Mutating a nanobody against a bacterial four helix bundle protein

The target was a bacterial four helix bundle protein: MSTKRFQELQVYQLSEQLADDIWKIVDGWHFFAKDTIGKQIVRSADSIGANIAEGFGRGSYQENKRFVKIARGSLNETQHWLRRAYTRNLLTTEQINSILIIINELAPKLNSYLNSIGNLPNDKSQMTND

The starting nanobody, numbered sequentially like the target, was: QVQLVESGGGLVQPGGSLRLSCAASGSIGEVLGRGWYRQAPGKQRELVAHITSNGRLEYADSVKGRFTISRDNAKNTVYLQMNSLKPEDTAVYYCNEIQYSSSVSEGQLNPLYMSWGQGTQVTVSS

Backbone model:
Amino acid sequence: MSTKRFQELQVYQLSEQLADDIWKIVDGWHFFAKDTIGKQIVRSADSIGANIAEGFGRGSYQENKRFVKIARGSLNETQHWLRRAYTRNLLTTEQINSILIIINELAPKLNSYLNSIGNLPNDKSQMTND
Amino acid sequence: QVQLVESGGGLVQPGGSLRLSCAASGSIGEVLGRGWYRQAPGKQRELVAHITSNGRLEYADSVKGRFTISRDNAKNTVYLQMNSLKPEDTAVYYCNEIQYSSSVSEGQLNPLYMSWGQGTQVTVSS
Repeated sequence: MSTKRFQELQVYQLSEQLADDIWKIVDGWHFFAKDTIGKQIVRSADSIGANIAEGFGRGSYQENKRFVKIARGSLNETQHWLRRAYTRNLLTTEQINSILIIINELAPKLNSYLNSIGNLPNDKSQMTND
Repeated sequence: QVQLVESGGGLVQPGGSLRLSCAASGSIGEVLGRGWYRQAPGKQRELVAHITSNGRLEYADSVKGRFTISRDNAKNTVYLQMNSLKPEDTAVYYCNEIQYSSSVSEGQLNPLYMSWGQGTQVTVSS
């Protein structure tokens, strides 16, 4: 399969869905929560897709992999903030379950995407082997 | 690996009562909450009741006032007392646990996760 734009990547699409869902939840929080933990979780969630996009635009497989690993870190950070929001009563059980459905698909696909970099013919259209 | 074992399901007449139990073992991280979901034929799994580690209770509107969730932390067990049962309560009831893993390695992607039991059938029929 040939991928020409990062927006066509499943991992990017799932990261957007995750970030948008988190945005909608945080938008409904009271001000103190928005101004503290809300800022943190929105930033970390948005960083997942941002790092996928940046890595896709890099000029080597090694650099693309590096940014995808940073995206994995942002996904882990997002899960840390979800834990904090849940224990601070900012998330209902239904809300965290809905988010985890997305994460359960995104997490293994992000690892698969990382492992595919440099192993498929379409990867050569934008990158060189380091 | 977490194991969640449900018990206490069965067949009961409308207006009757059942008590479900869920024993948990193998939780190695921080347990954030435990509770119950249910799934009727042809429907999506829905939250029934949940209790967080700090004691916050959640109930579906359809069961509020009839069902009570409780826990015994010494036994790692959560209970669902179901009173005034109705035919619409017929479903497979699944125990669930929300956990945050304390173990991290390279490639660890799911420190926050839900675990599910195998389910126990509750049938309310005259």

All structures and outcomes were computed rather than measured, with each mutation judged by how a structure prediction model scored the interface.

Round 1 applied R56F/G107L/P111T to the starting nanobody, which served as the first template. Arg56 in CDR2 had hydrogen-bonded to the target's Asn89 and Leu91 backbone. In CDR3, Gly107 had grazed target Arg72 and Asn111, and Pro111 had rested on target Gln79. The variant ranked worse. Phe56 lay against Asn89 without either hydrogen bond, Leu107 only brushed Asn111, and Thr111 hydrogen-bonded to Gln79. Binder Leu112 also lost touch with target Ile96. The lost polar bonds may have contributed, but no single mutation could be blamed.

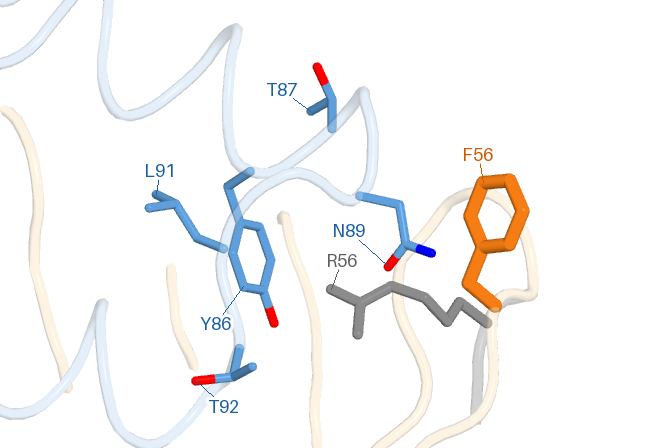
R56F is shown near target Asn89 and Leu91, with the old side chain in gray, the new one in orange and target residues in blue. The close-ups each come from a single predicted structure, whose polar contacts are dashed; the text goes by what most predictions agree on, which may be fewer bonds.

Round 2 changed the same arginine alone, with R56Y, removing the guanidinium group that had bonded to the target loop at Asn89 and Leu91. Computed binding went down. Tyr56 lay against Asn89 but, despite its hydroxyl, replaced neither bond. A rigid aromatic ring probably suited this polar loop less well than a flexible polar chain.

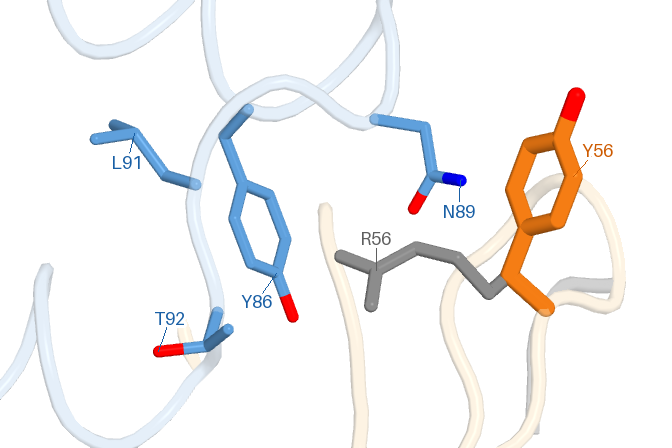
R56Y is shown beside target Tyr86, Asn89, Leu91 and Thr92.

Round 3 combined G33S/Y100F/Q108F. Gly33 in CDR1 and Gln108 in CDR3 had made no lasting contact, whereas Tyr100 in CDR3 had leaned on target His80 and Arg83. The ranking was essentially unchanged, and the template was retained. Ser33 hydrogen-bonded to target Tyr86, while binder His50 lost its own bond to that residue. Phe100 kept only the Arg83 contact, and Phe108 skimmed target Asn76. Binder Tyr37 and Asn96 gained hydrogen bonds to target Asn97. Gains and losses may have cancelled.

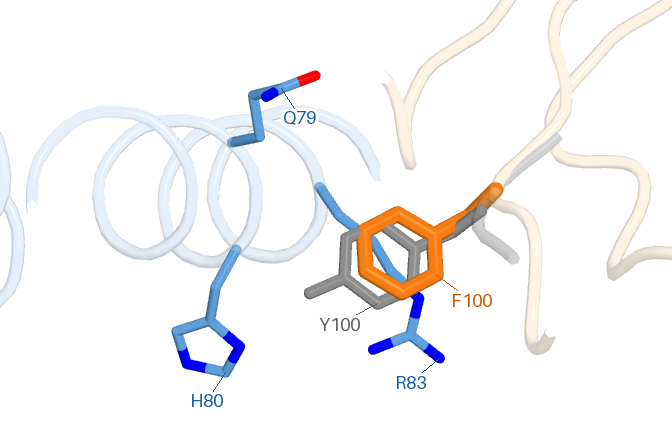
Y100F is shown with target Gln79, His80 and Arg83.

Round 4 tested P111S, replacing the proline that had rested on target Gln79. The variant was about level with the template by the score and was not adopted. Ser111 hydrogen-bonded to Gln79 through both backbone and side chain. Such bonds need not bring a net gain, since polar groups must give up water to form them and replacing proline can loosen a loop.

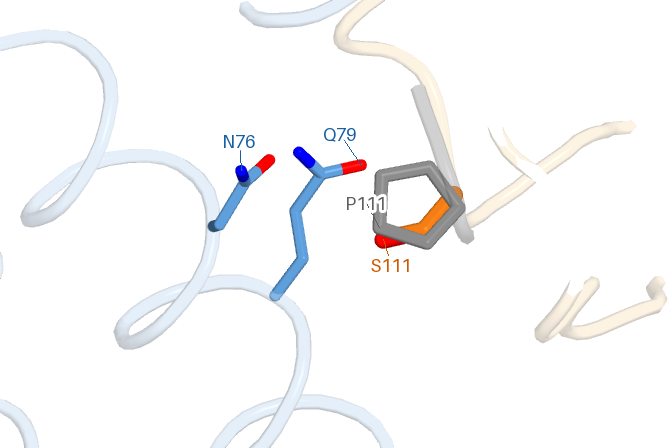
P111S is shown near target Asn76 and Gln79.

Round 5 introduced R56K/E106W/L112V. Arg56 had bonded to the target's Asn89 loop, and Glu106 in CDR3 had lacked a regular partner. Leu112, also in CDR3, had nestled among target Gln79, Leu82, Ile96 and Leu100, with its backbone bonded to Gln79. This was a far poorer predicted binder. The model could not place it reliably on the target, so no new contacts could be read. A shorter, branched valine might have underfilled the hydrophobic patch, although either accompanying mutation could have been responsible.

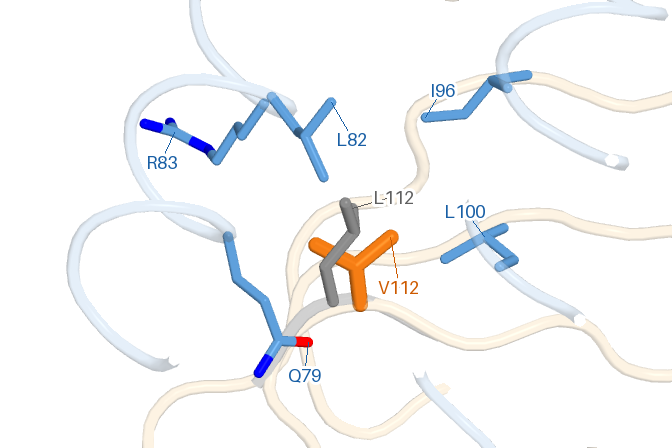
L112V is shown with target Gln79, Leu82, Arg83, Ile96 and Leu100.

Round 6 made R56K/G107V/N110D. Besides Arg56, with its bonds to the target loop, this replaced Gly107, which had grazed target Arg72 and Asn111, and Asn110 in CDR3, which had hydrogen-bonded to target Asn104. Computed binding fell sharply. Lys56 touched Asn89 without bonding to it, Val107 found no stable partner, and Asp110 lay against target Ala107, having lost the Asn104 bond. Binder Leu112 again left target Ile96. Lost hydrogen bonds and a CDR3 constrained by valine were both plausible causes, but could not be separated.

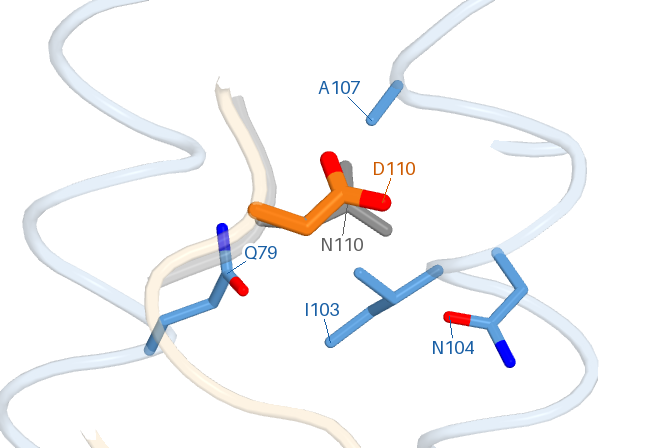
N110D is shown among target Gln79, Ile103, Asn104 and Ala107.

Round 7 brought together G33S/Q108F/P111R. Gly33 and Gln108 had no consistent partners in the template, and Pro111 sat against target Gln79. The variant ranked better and became the new template. Ser33 hydrogen-bonded to target Tyr86, Phe108 lay against target Arg72, and Arg111 reached across target Ala107 to hydrogen-bond with Asn104. As in round 3, binder Tyr37 and Asn96 bonded to target Asn97 and His50 released Tyr86. Binder Leu109 lost its backbone bond to Gln79. Because G33S and Q108F had brought no gain alongside Y100F, the long reach of Arg111 was an attractive explanation. However, P111R was not tested alone, and keeping Tyr100 may also have mattered.

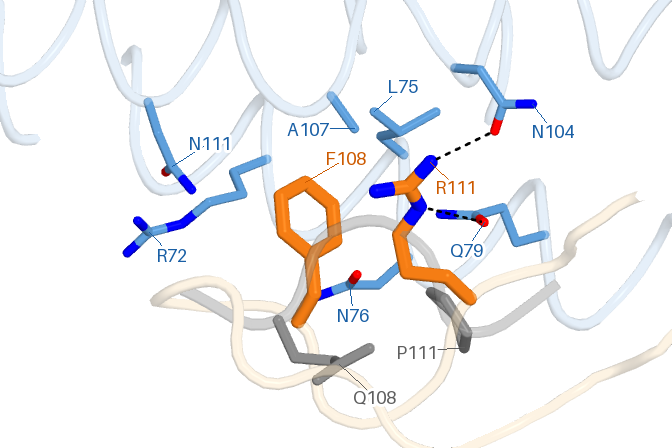
P111R and Q108F are shown with target residues including Arg72, Gln79, Asn104 and Ala107.

Round 8 tried N110F on this template, in which Asn110 only brushed target Asn76 and Gln79. Computed binding hardly moved, and the asparagine stayed. Phe110 made the same marginal contacts. A large hydrophobic side chain presumably offered little where it had no surface to cover.

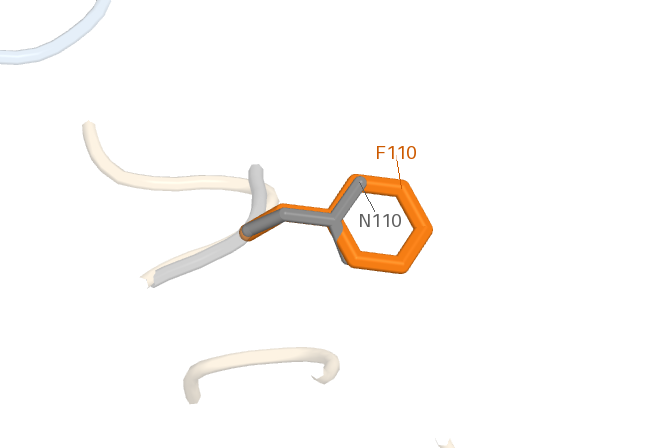
N110F is shown with no target residue close enough to be drawn.

Round 9 turned to Y100K. The template's Tyr100 lay against target Gln79 and Arg83. The mutant was inferior by the score. Lys100 put a positive charge close to Arg83, and binder Leu112 lost contact with target Leu82. An aromatic ring can pair favorably with an arginine, so lysine probably exchanged useful packing for repulsion.

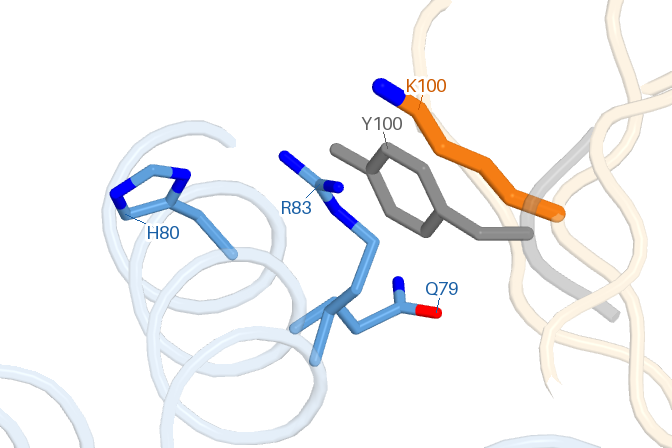
Y100K is shown with target Gln79, His80 and Arg83.

Round 10 used Y100G to remove the side chain that had covered target Gln79 and Arg83. This variant ranked far worse. Gly100 made no persistent contact, and binder Leu112 shifted from Gln79 toward Arg83. Since glycine carries no charge, repulsion could not be the whole story at this position. The ring's packing, and perhaps its support of the CDR3 loop, appeared to matter.

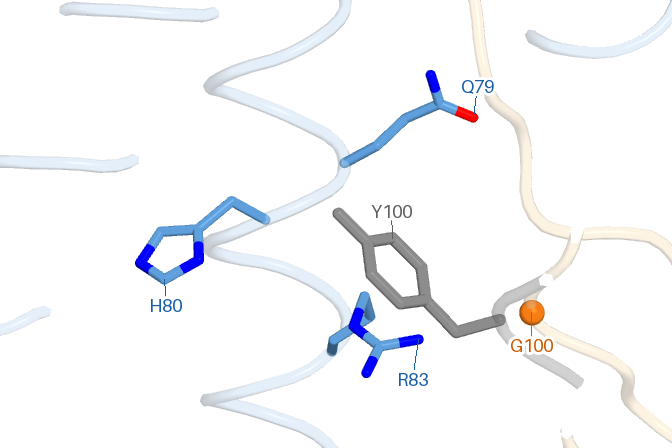
Y100G is shown beside target Gln79, His80 and Arg83.

Round 11 examined E106N. In the current template, Glu106 hydrogen-bonded through its backbone to target Asn111. The variant was neither a better nor a poorer predicted binder, and the template stood. Asn106 had no regular contact, and binder Phe108 came away from target Arg72. These contacts at the edge of the site seemed to contribute little individually.

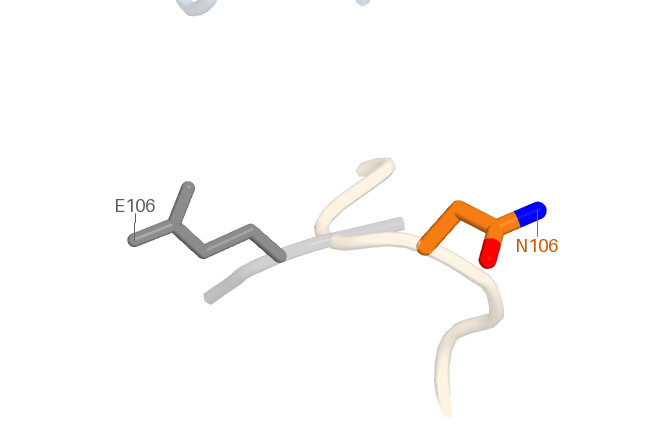
E106N is shown with the old binder laid onto the new pose and no target residue near enough to be drawn.

Round 12 combined Y100R/N110I/R111A. Tyr100 had covered target Gln79 and Arg83, Asn110 had skimmed target Asn76 and Gln79, and Arg111 had contacted target Asn104 and Ala107. Computed binding dropped steeply, and no dependable binding geometry emerged. Losing the ring and placing a positive charge near Arg83 would fit rounds 9 and 10, and alanine could not supply the bond to Asn104. The share due to each mutation remained unknown.

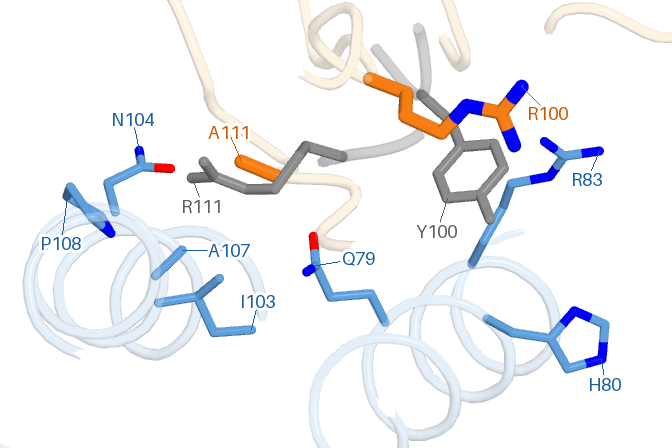
R111A and Y100R are shown with target residues including Gln79, Arg83, Asn104 and Ala107.

Round 13 tested R56Q. In this template, Arg56 touched and hydrogen-bonded to target Asn89 but no longer bonded to Leu91. The two designs ranked about equally, so arginine was kept. Gln56 stayed against Asn89 without the hydrogen bond. Neither that bond nor the positive charge therefore seemed essential here. The cost of tyrosine in round 2 may have reflected its bulk and rigidity, or the earlier template's additional bond to Leu91.

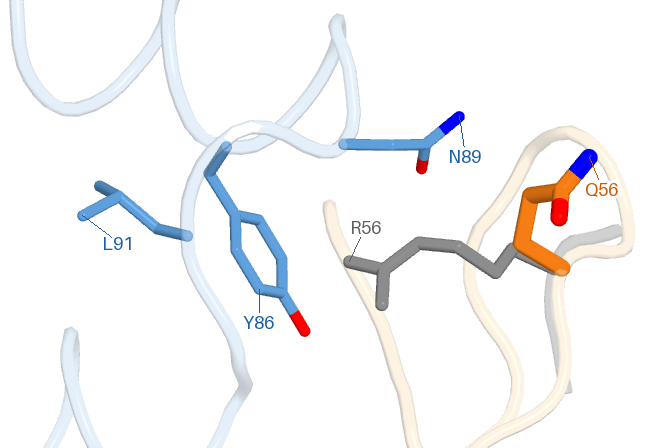
R56Q is shown near target Tyr86, Asn89 and Leu91.

Round 14 made T52Y in CDR2, where the small threonine had fitted against target Tyr86. The result was a much poorer predicted binder. Tyr52 still touched Tyr86 and added a hydrogen bond to target Thr93, but binder Asn96 and Ile98 both lost their contacts with target Asn97. The larger ring probably displaced the neighboring surface, costing more than the new bond returned.

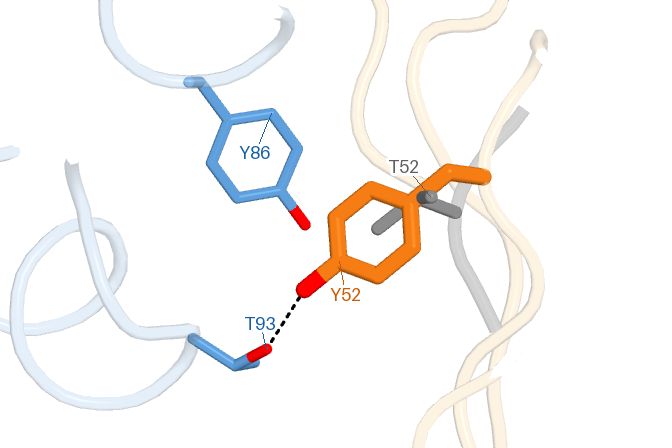
T52Y is shown with target Tyr86 and Thr93.

Round 15 introduced M114S in CDR3, where Met114 had lain across target Asn97, Leu100 and Ile101. The variant was superior by the score and became the template. Ser114 gave up the hydrophobic contacts and hydrogen-bonded to Asn97, while binder Ile98 moved from Asn97 onto target Ile96. A small hydroxyl probably suited the asparagine's amide better than methionine did, and may have let the neighboring residues settle closer.

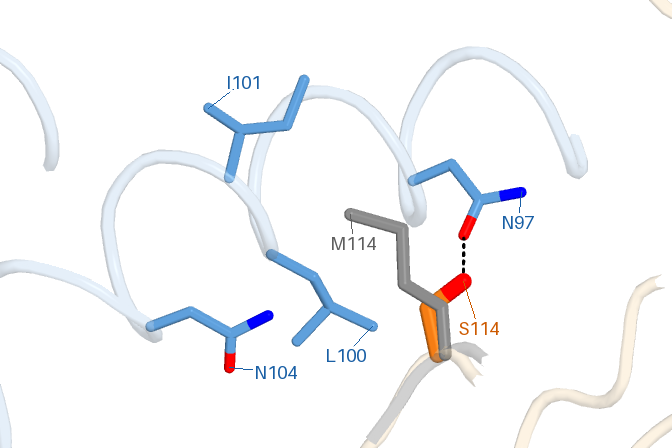
M114S is shown with target Asn97, Leu100, Ile101 and Asn104.

The best design overall carried G33S/Q108F/P111R/M114S, ranked far better than the starting nanobody and had a confidently predicted interface. Its sequence was: QVQLVESGGGLVQPGGSLRLSCAASGSIGEVLSRGWYRQAPGKQRELVAHITSNGRLEYADSVKGRFTISRDNAKNTVYLQMNSLKPEDTAVYYCNEIQYSSSVSEGFLNRLYSSWGQGTQVTVSS

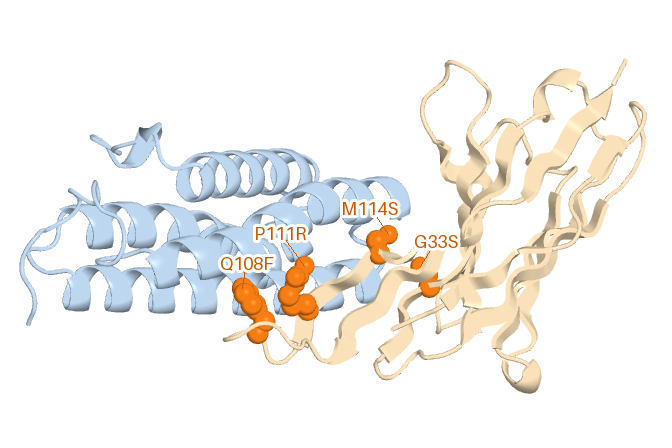
The final complex is shown with the target in pale blue, the binder in pale orange and the side chains that differ from the start as orange spheres.

For this target, the predictions favored an aromatic ring at binder position 100 against target Arg83, which also formed a salt bridge with binder Glu30. They favored compact residues around target Tyr86, namely binder Thr52 and, as part of a combination, Ser33. Target Asn97 was best met by neutral hydrogen-bonding groups: binder Tyr37, Asn96 and Ser114. The best design also placed a long polar Arg111 against target Asn104 and an aromatic Phe108 against target Arg72, Leu75 and Asn76, although neither was tested alone. It retained Leu112 on the hydrophobic patch at target Leu82 and Leu100, and Glu58 bonded to target Thr93, without either contribution being isolated.

Binder position 56 accepted a flexible polar arginine or glutamine, and positions 106 and 110 each tolerated a substitution in the later template without gain. The predictions disfavored a positive charge or a missing side chain at position 100, and a bulky ring at position 52 or 56. Added hydrogen bonds were not enough in themselves, and appeared most useful when the side chain also fitted the space available.